Designing a minibinder against a bacterial transcriptional repressor

The surface this binder covers runs from the target's extended N-terminal segment, along a helix rich in charged side chains, to a patch of leucine and phenylalanine beside a short strand. The target is a transcriptional repressor from an Oscillospiraceae bacterium, possibly a single domain of it, and the 93-residue minibinder meets it mainly with its strands.

Target sequence: MPVYMTKQRRLLMDFFEDHPDRLFSAVEIAENLSRANISISAVYRNLNAFLEKGLIDCVTKDGVREKYYRFLLSEECRSSIHLTCTCCNRSFHLDADKTDSIVRGALKNSGFSIDTSKSVLYGRCEKCK

Starting binder sequence: DDEEAELLALVFIRPKGGGRIRLRAYQKPGETKPEVKVKIEAELSEPVKKAVEALAKAMREKKSAADLKKAAEDIVKALEADGKPAEKSLNQN

Structure prediction before any mutation:
């Protein structure tokens, strides 16, 4: 099913493109788009359309039932382990080489197959050390 | 009214050091050529500008996925020549 780009969907896409390093909840997205008079229910419908087409991804944070959404900058980002700063909540992804090292180490040392697309590591970013 | 326009392709390029280059191709029902919207939030050299124009032209002409990928790679190569290696994303509907 094609993605029809309404004004609301264009604004949502602009928002994601302006914040490619960040995870956002639907509530945070709605707050950022409130001046465009986009309701929370419309935000959810538009997010679902983008998820279906692979334009964005969603994840859950450990201990939180709320879903968070992110712009898919590249195919590499989709397959990478993500880092979330516990201080500022900014999200980053590991380079493919670093992700591969971790995945191979876990398999070799423990026989554990990491699901990279669902894996998030928590710590402090450079600005929050 | 572009509420019925279909998104055909999206190319997003993020140069090192900041800025963004974004191209979106839209197709309205009944129109023969896509409309391509370009947003540039960076200072670009002439080689980079020409590479961006080449991608926009390829999108308007509905070139293949391989042709669009090549044109996007040419933008990244031009940025690398300016000392600004970049990440790219190509999504095609």
């Amino acid at each position: 099913m094609p993605v029809y780009m309404t004004k609301q969907r264009r604004l949502l896409m602009d928002f994601f493109e302006d914040h490619p390093d960040r995870l956002f909840s639907a509530v945070e997205i709605a707050e950022n788009l409130s001046r465009a008079n986009i309701s929370i229910s419309a935000v959810y419908r538009n997010l679902n359309a983008f998820l279906e087409k692979g334009l964005i991804d969603c994840v859950t944070k450990d201990g939180v039932r709320e879903k968070y959404y992110r712009f898919l900058l590249s195919e590499e980002c989709r397959s990478s382990i993500h880092l979330t700063c516990t201080c500022c909540n900014r999200s980053f992804h590991l380079d493919a080489d670093k992700t591969d090292s971790i995945v191979r180490g876990a398999l070799k040392n423990s026989g554990f197959s990491i699901d990279t697309s669902k894996s998030v590591l928590y710590g402090r970013c450079e600005k929050c050390k | 009214d572009d509420e019925e326009a279909e998104l055909l392709a999206l190319v997003f390029i993020r140069p090192k050091g900041g800025g963004r280059i974004r191209l979106r191709a839209y197709q309205k029902p009944g129109e023969t050529k896509p409309e391509v919207k370009v947003k540039i939030e960076a200072e670009l050299s002439e080689p980079v500008k020409k590479a961006v124009e080449a991608l926009a032209k390829a999108m308007r002409e509905k070139k293949s996925a391989a042709d669009l990928k090549k044109a996007a790679e040419d933008i990244v190569k031009a940025l690398e020549a300016d000392g600004k290696p970049a990440e790219k994303s190509l999504n095609q509907n």

All structures and binding changes here come from computer predictions of the interface, and none is measured. Every swap is in the binder, and each mutant is built on and compared with the best design so far.

We begin with glutamate 6 to alanine, arginine 22 to lysine and tyrosine 26 to histidine, a mutant the calculation disfavors. Originally, Glu6 rests against target Pro2, Tyr26 lies on target Met5, and Arg22 forms salt bridges with target Asp14 and Glu17. The mutant cannot be placed reliably, so we cannot tell which of these suffers.

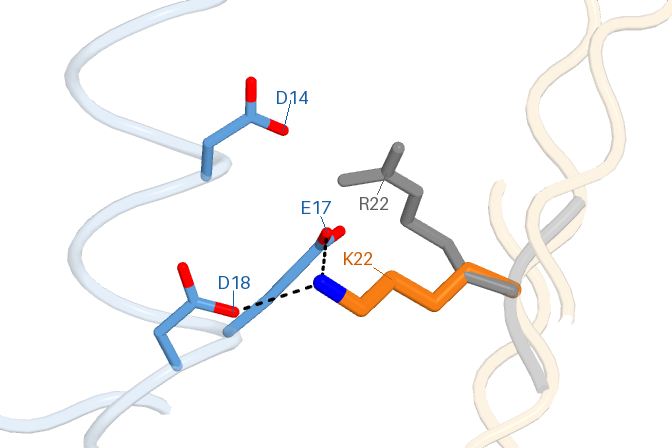
Arginine 22 to lysine near target Asp14, Glu17 and Asp18, with the old side chain gray, the new one orange and target residues blue, as in all close-ups. Each close-up shows one of several predicted models, with close polar atoms joined by dashes; the text follows the consensus of the predictions, so the two can differ.

Combining alanine 5 to methionine, lysine 88 to phenylalanine and asparagine 91 to phenylalanine is predicted to be helpful. Position 5 keeps its backbone hydrogen bond with target Met5, and position 88 still only grazes the target. Asn91 lay against target Leu55, whereas Phe91 covers both Leu55 and Lys53. The ring is a plausible source of the gain, though this mutant cannot establish that. All three swaps carry forward.

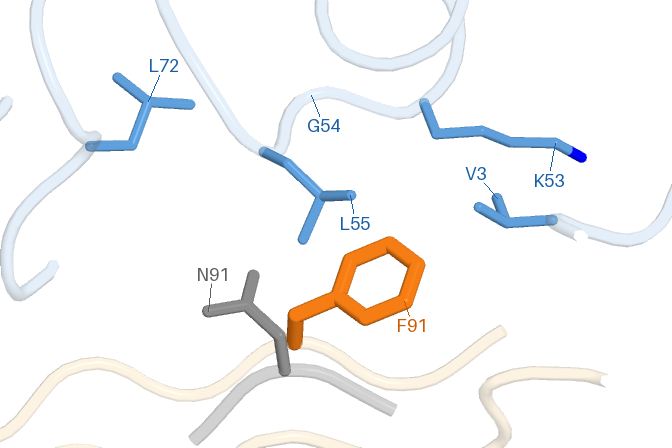
Asparagine 91 to phenylalanine, with target Lys53 and Leu55.

Arginine 22 to asparagine, on its own, is disfavored by the calculation. Asparagine touches and hydrogen-bonds to target Glu17, but the salt bridges to Asp14 and Glu17 are gone. A short neutral amide seems a poor substitute for a long positive side chain at this acidic patch.

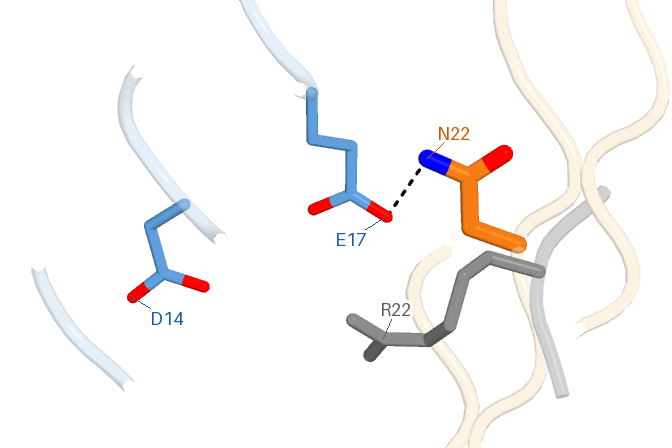
Arginine 22 to asparagine, beside target Asp14 and Glu17.

A mutant with aspartate 1 to threonine, glutamate 4 to aspartate and arginine 24 to glutamine is predicted to be harmful. Position 1 had little contact to lose, but the shorter Asp4 gives up most of the packing on target Tyr4 and Thr6. Arg24 lay across target Met13 and paired with Asp14 and Glu17, while Gln24 only brushes Met13 and Glu17. Lost charge pairing is a likely contributor.

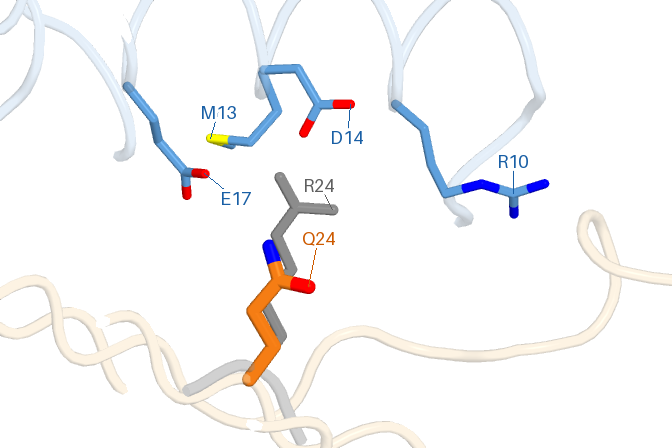
Arginine 24 to glutamine, near target Met13, Asp14 and Glu17.

Leucine 10 to aspartate is strongly disfavored by the calculation. Leu10 sits in the binder's first strand against target Phe71, and with aspartate no dependable complex emerges. Burying a carboxylate against an aromatic ring, near the acidic Glu17, is probably costly.

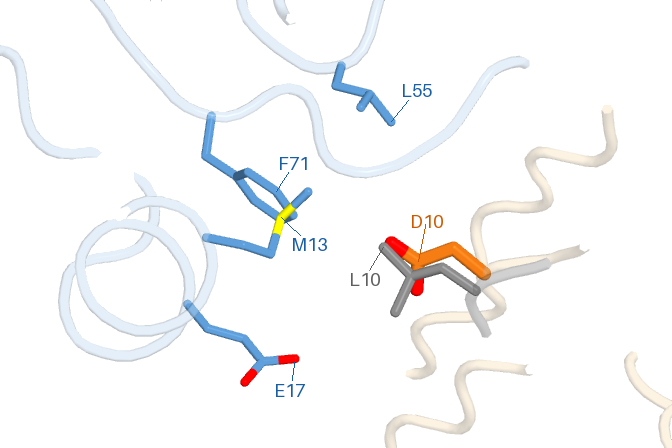
Leucine 10 to aspartate, among target Met13, Glu17, Leu55 and Phe71.

Changing phenylalanine 91 back to asparagine is predicted to be harmful. Asparagine keeps touching target Leu55 but loses Lys53, and binder Leu7 also parts from Leu55. Because this swap is made alone, it shows that Phe91 contributes to the earlier predicted gain.

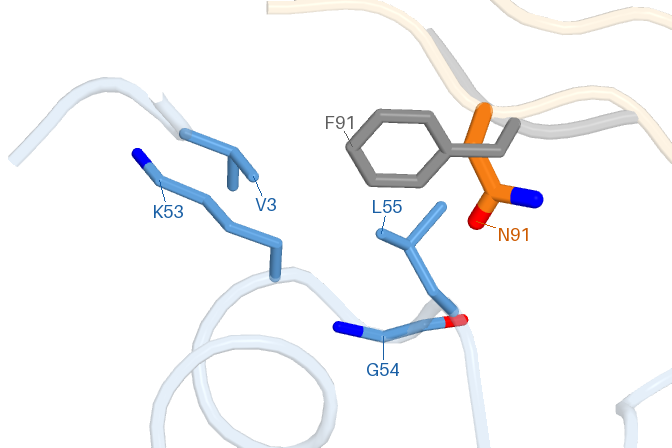
Phenylalanine 91 to asparagine, with target Lys53 and Leu55.

With phenylalanine 91 to leucine, the calculation disfavors the mutant. Leucine too reaches target Leu55 without Lys53, and several contacts shift around target Glu17 and Pro20. Being hydrophobic is apparently not enough, perhaps because it takes a broad ring to lie along the lysine's hydrocarbon chain.

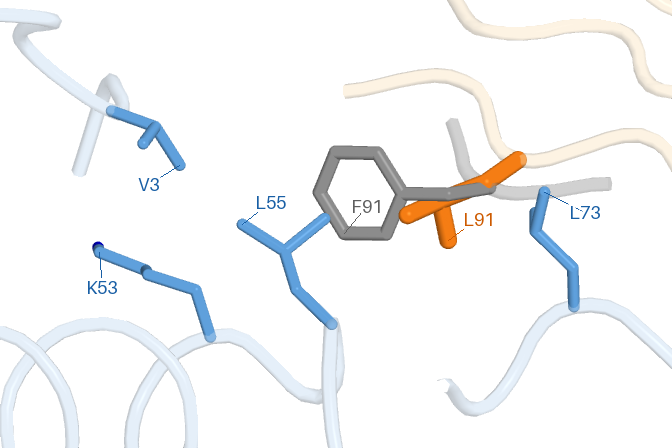
Phenylalanine 91 to leucine, near target Lys53, Leu55 and Leu73.

Leucine 7 to proline is predicted to be very harmful. Leu7 hydrogen-bonds backbone to backbone with target Val3, while its side chain nestles against target Met5 and Leu55. The proline mutant has no trustworthy placement. Proline lacks a backbone NH and fits strands badly, so it may spoil both the pairing and the packing.

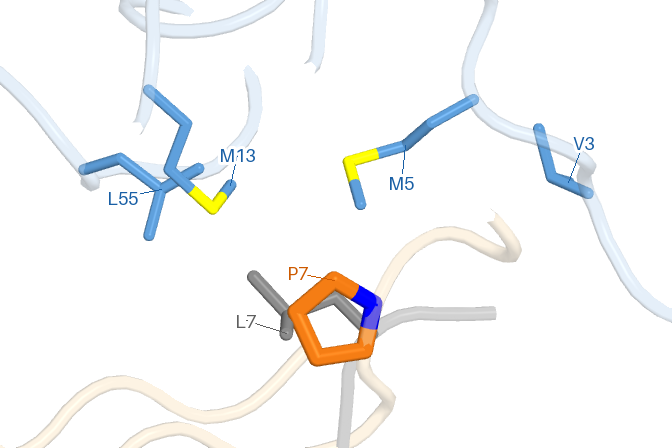
Leucine 7 to proline, with target Val3, Met5 and Leu55.

The calculation strongly disfavors glutamate 4 to arginine together with leucine 7 to arginine and arginine 24 to tryptophan. Glu4 had lain on target Tyr4 and Thr6, and the new binding arrangement is uncertain. Charge enters the hydrophobic site of Leu7 just as it leaves the position facing target Asp14 and Glu17, and either could be damaging.

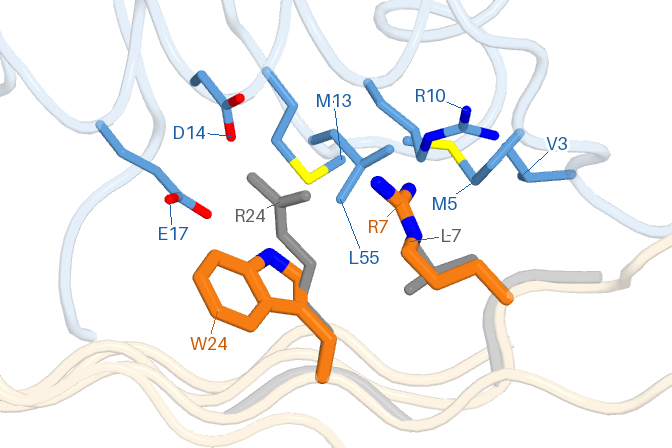
Leucine 7 to arginine and arginine 24 to tryptophan, laid onto the earlier design's pose, near target Met5, Met13, Asp14, Glu17 and Leu55.

Next come leucine 7 to lysine, arginine 24 to tyrosine and leucine 90 to alanine, which together are predicted to be very harmful. No clear pose results. Leu90 hardly reached target Arg78, so suspicion falls on the charge at position 7 and the lost salt bridges at 24, without separating them.

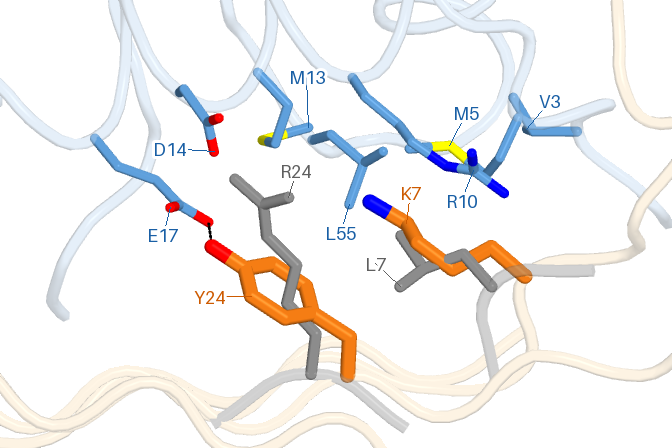
Leucine 7 to lysine and arginine 24 to tyrosine, with target Met5, Met13, Asp14, Glu17 and Leu55.

Arginine 14 to alanine, arginine 24 to glutamate and phenylalanine 88 to tyrosine make a mutant that the calculation disfavors. Arg14 had touched target Pro20 and paired with Asp21, while Phe88 had little contact. The new pose is unreliable, but a glutamate facing target Asp14 and Glu17 would be expected to repel them.

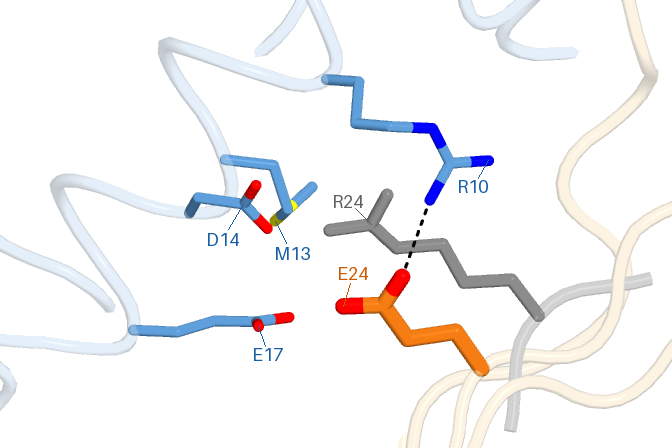
Arginine 24 to glutamate, near target Met13, Asp14 and Glu17.

Methionine 5 to valine is predicted to be harmless, with no real gain. Both residues make the same backbone hydrogen bond with target Met5, which suggests that the side chain in this binder loop matters little. Methionine stays.

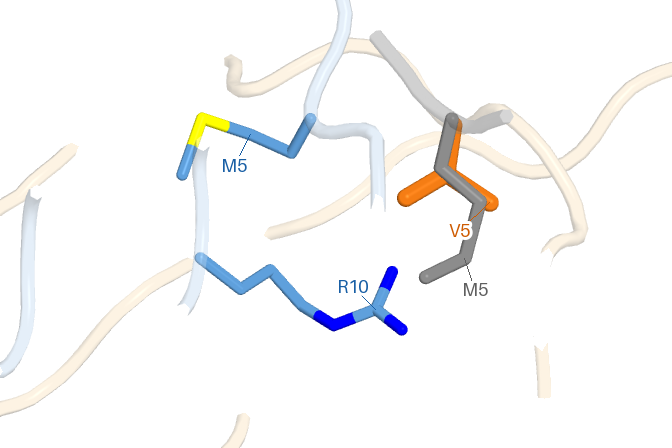
Methionine 5 to valine in the binder, beside target Met5 and Arg10.

The calculation is indifferent to phenylalanine 91 to tyrosine. Tyrosine covers target Lys53 and Leu55 just as phenylalanine does, supporting the idea that the ring is what counts. Phe91 is retained.

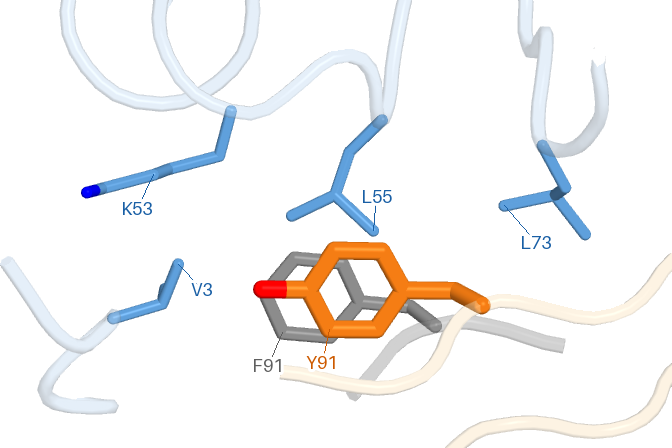
Phenylalanine 91 to tyrosine, with target Lys53 and Leu55.

Phenylalanine 12 to histidine is strongly favored by the calculation. Histidine preserves the packing on target Glu17, Pro20 and Phe71 and adds a hydrogen bond to the backbone of Glu17. A ring with polar nitrogens seems to suit this boundary between hydrophobic and polar surface. Nearby salt bridges rearrange, with binder Arg22 now pairing with target Asp18. This mutant becomes the best design so far.

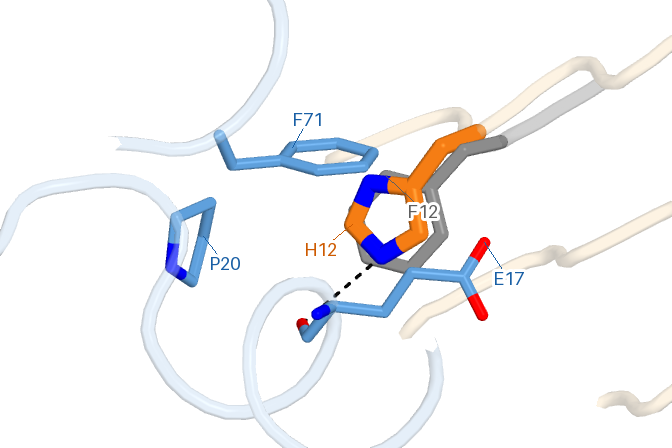
Phenylalanine 12 to histidine, among target Glu17, Pro20 and Phe71.

Glutamate 4 to alanine, glutamate 87 to tyrosine and phenylalanine 91 to isoleucine are jointly predicted to be very harmful. Position 4 makes only light contact before and after. Glu87 had hydrogen-bonded to target Ser74 and His93, whereas Tyr87 finds no lasting partner. Ile91 keeps target Leu55 but misses Lys53, and binder His12 loses its hydrogen bond. Any of these losses may contribute.

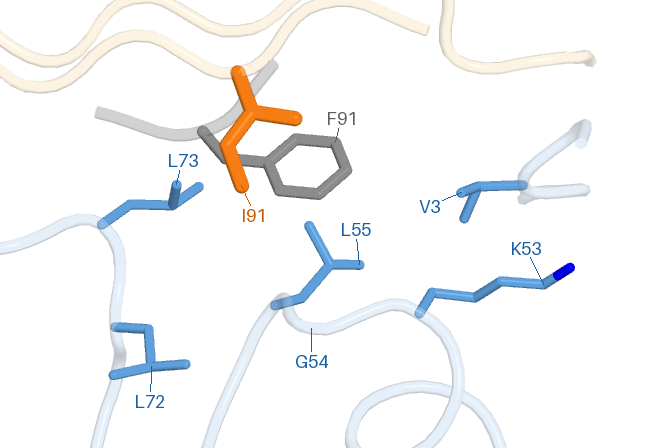
Phenylalanine 91 to isoleucine, near target Lys53, Leu55 and Leu73.

When leucine 7 to methionine accompanies arginine 22 to glutamine and glutamate 87 to glutamine, the calculation strongly disfavors the result. The swaps look mild, but they alter the side chain on target Met5 and Leu55, remove the charge that pairs with Asp18, and change the partner of Ser74 and His93. Without a credible pose, the cause remains open.

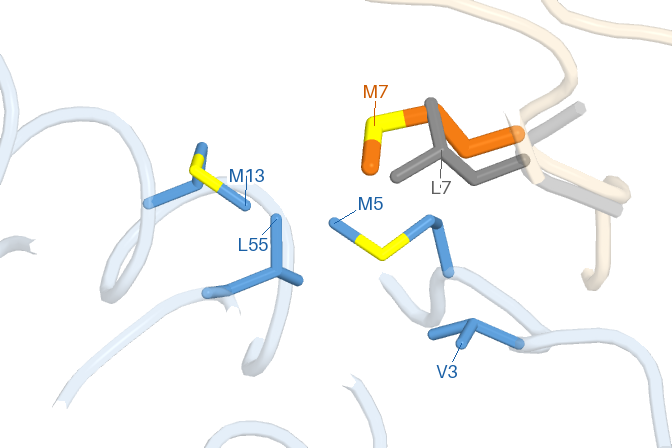
Leucine 7 to methionine, with target Val3, Met5 and Leu55.

Arginine 20 to tyrosine, alanine 65 to lysine and serine 89 to alanine are together predicted to be helpful. Arg20 had rested on target Pro20, while Tyr20 lies against Glu17 and Asp18 and hydrogen-bonds to Asp18. Position 65, in a binder helix, stays out of steady contact. Ala89 still touches target Leu72 but gives up serine's hydrogen bonds to the backbone of Leu72, Leu73 and Ser74. Meanwhile, binder Arg14 gains contact with target Phe71 and a hydrogen bond to the Leu72 backbone. No single swap can be credited, and all three are kept.

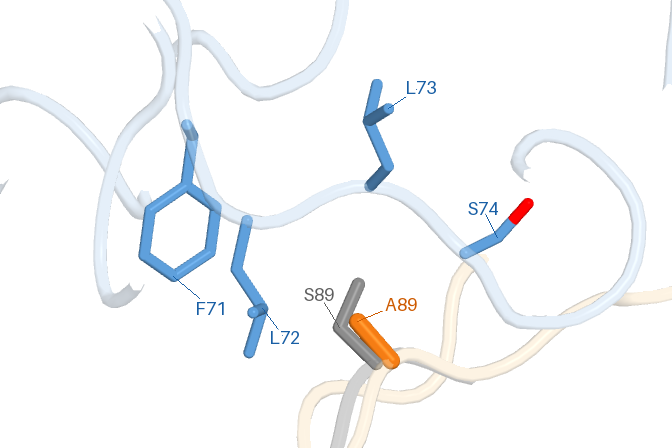
Serine 89 to alanine, beside target Phe71, Leu72, Leu73 and Ser74.

This mutant is the best design overall, strongly favored over the start by the calculation and with a confidently predicted interface. It carries the new residues Met5, His12, Tyr20, Lys65, Phe88, Ala89 and Phe91.

Final binder sequence: DDEEMELLALVHIRPKGGGYIRLRAYQKPGETKPEVKVKIEAELSEPVKKAVEALAKAMREKKSKADLKKAAEDIVKALEADGKPAEFALFQN

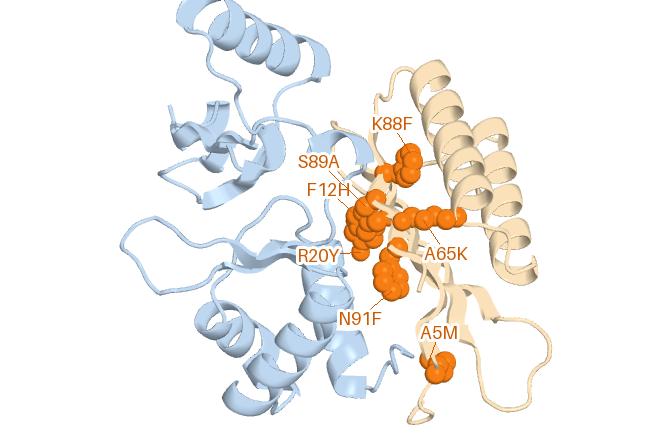
The whole final complex, with the target pale blue, the binder pale orange and side chains that differ from the start as orange spheres.

What, then, does this target want? The predictions favor backbone pairing between binder positions 5 and 7 and the target's N-terminal segment, with some freedom of side chain at 5. They favor leucine at 7 against target Met5 and Leu55, leucine at 10 against Phe71, and an aromatic ring at 91 across Lys53 and Leu55. At 12 they strongly prefer histidine to phenylalanine, probably because it both packs and hydrogen-bonds to the backbone of target Glu17.

Facing the target's acidic helix, the predictions favor arginine at 22. Arginine at 24, tyrosine at 20 and glutamate at 87, the last beside target Ser74 and His93, also belong to the favored design, though their evidence comes only from combined swaps. The things to avoid are proline at 7, aspartate at 10, a nonaromatic side chain at 91 and, less certainly, charge at 7 or loss of the positive charges that face target Asp14 and Glu17.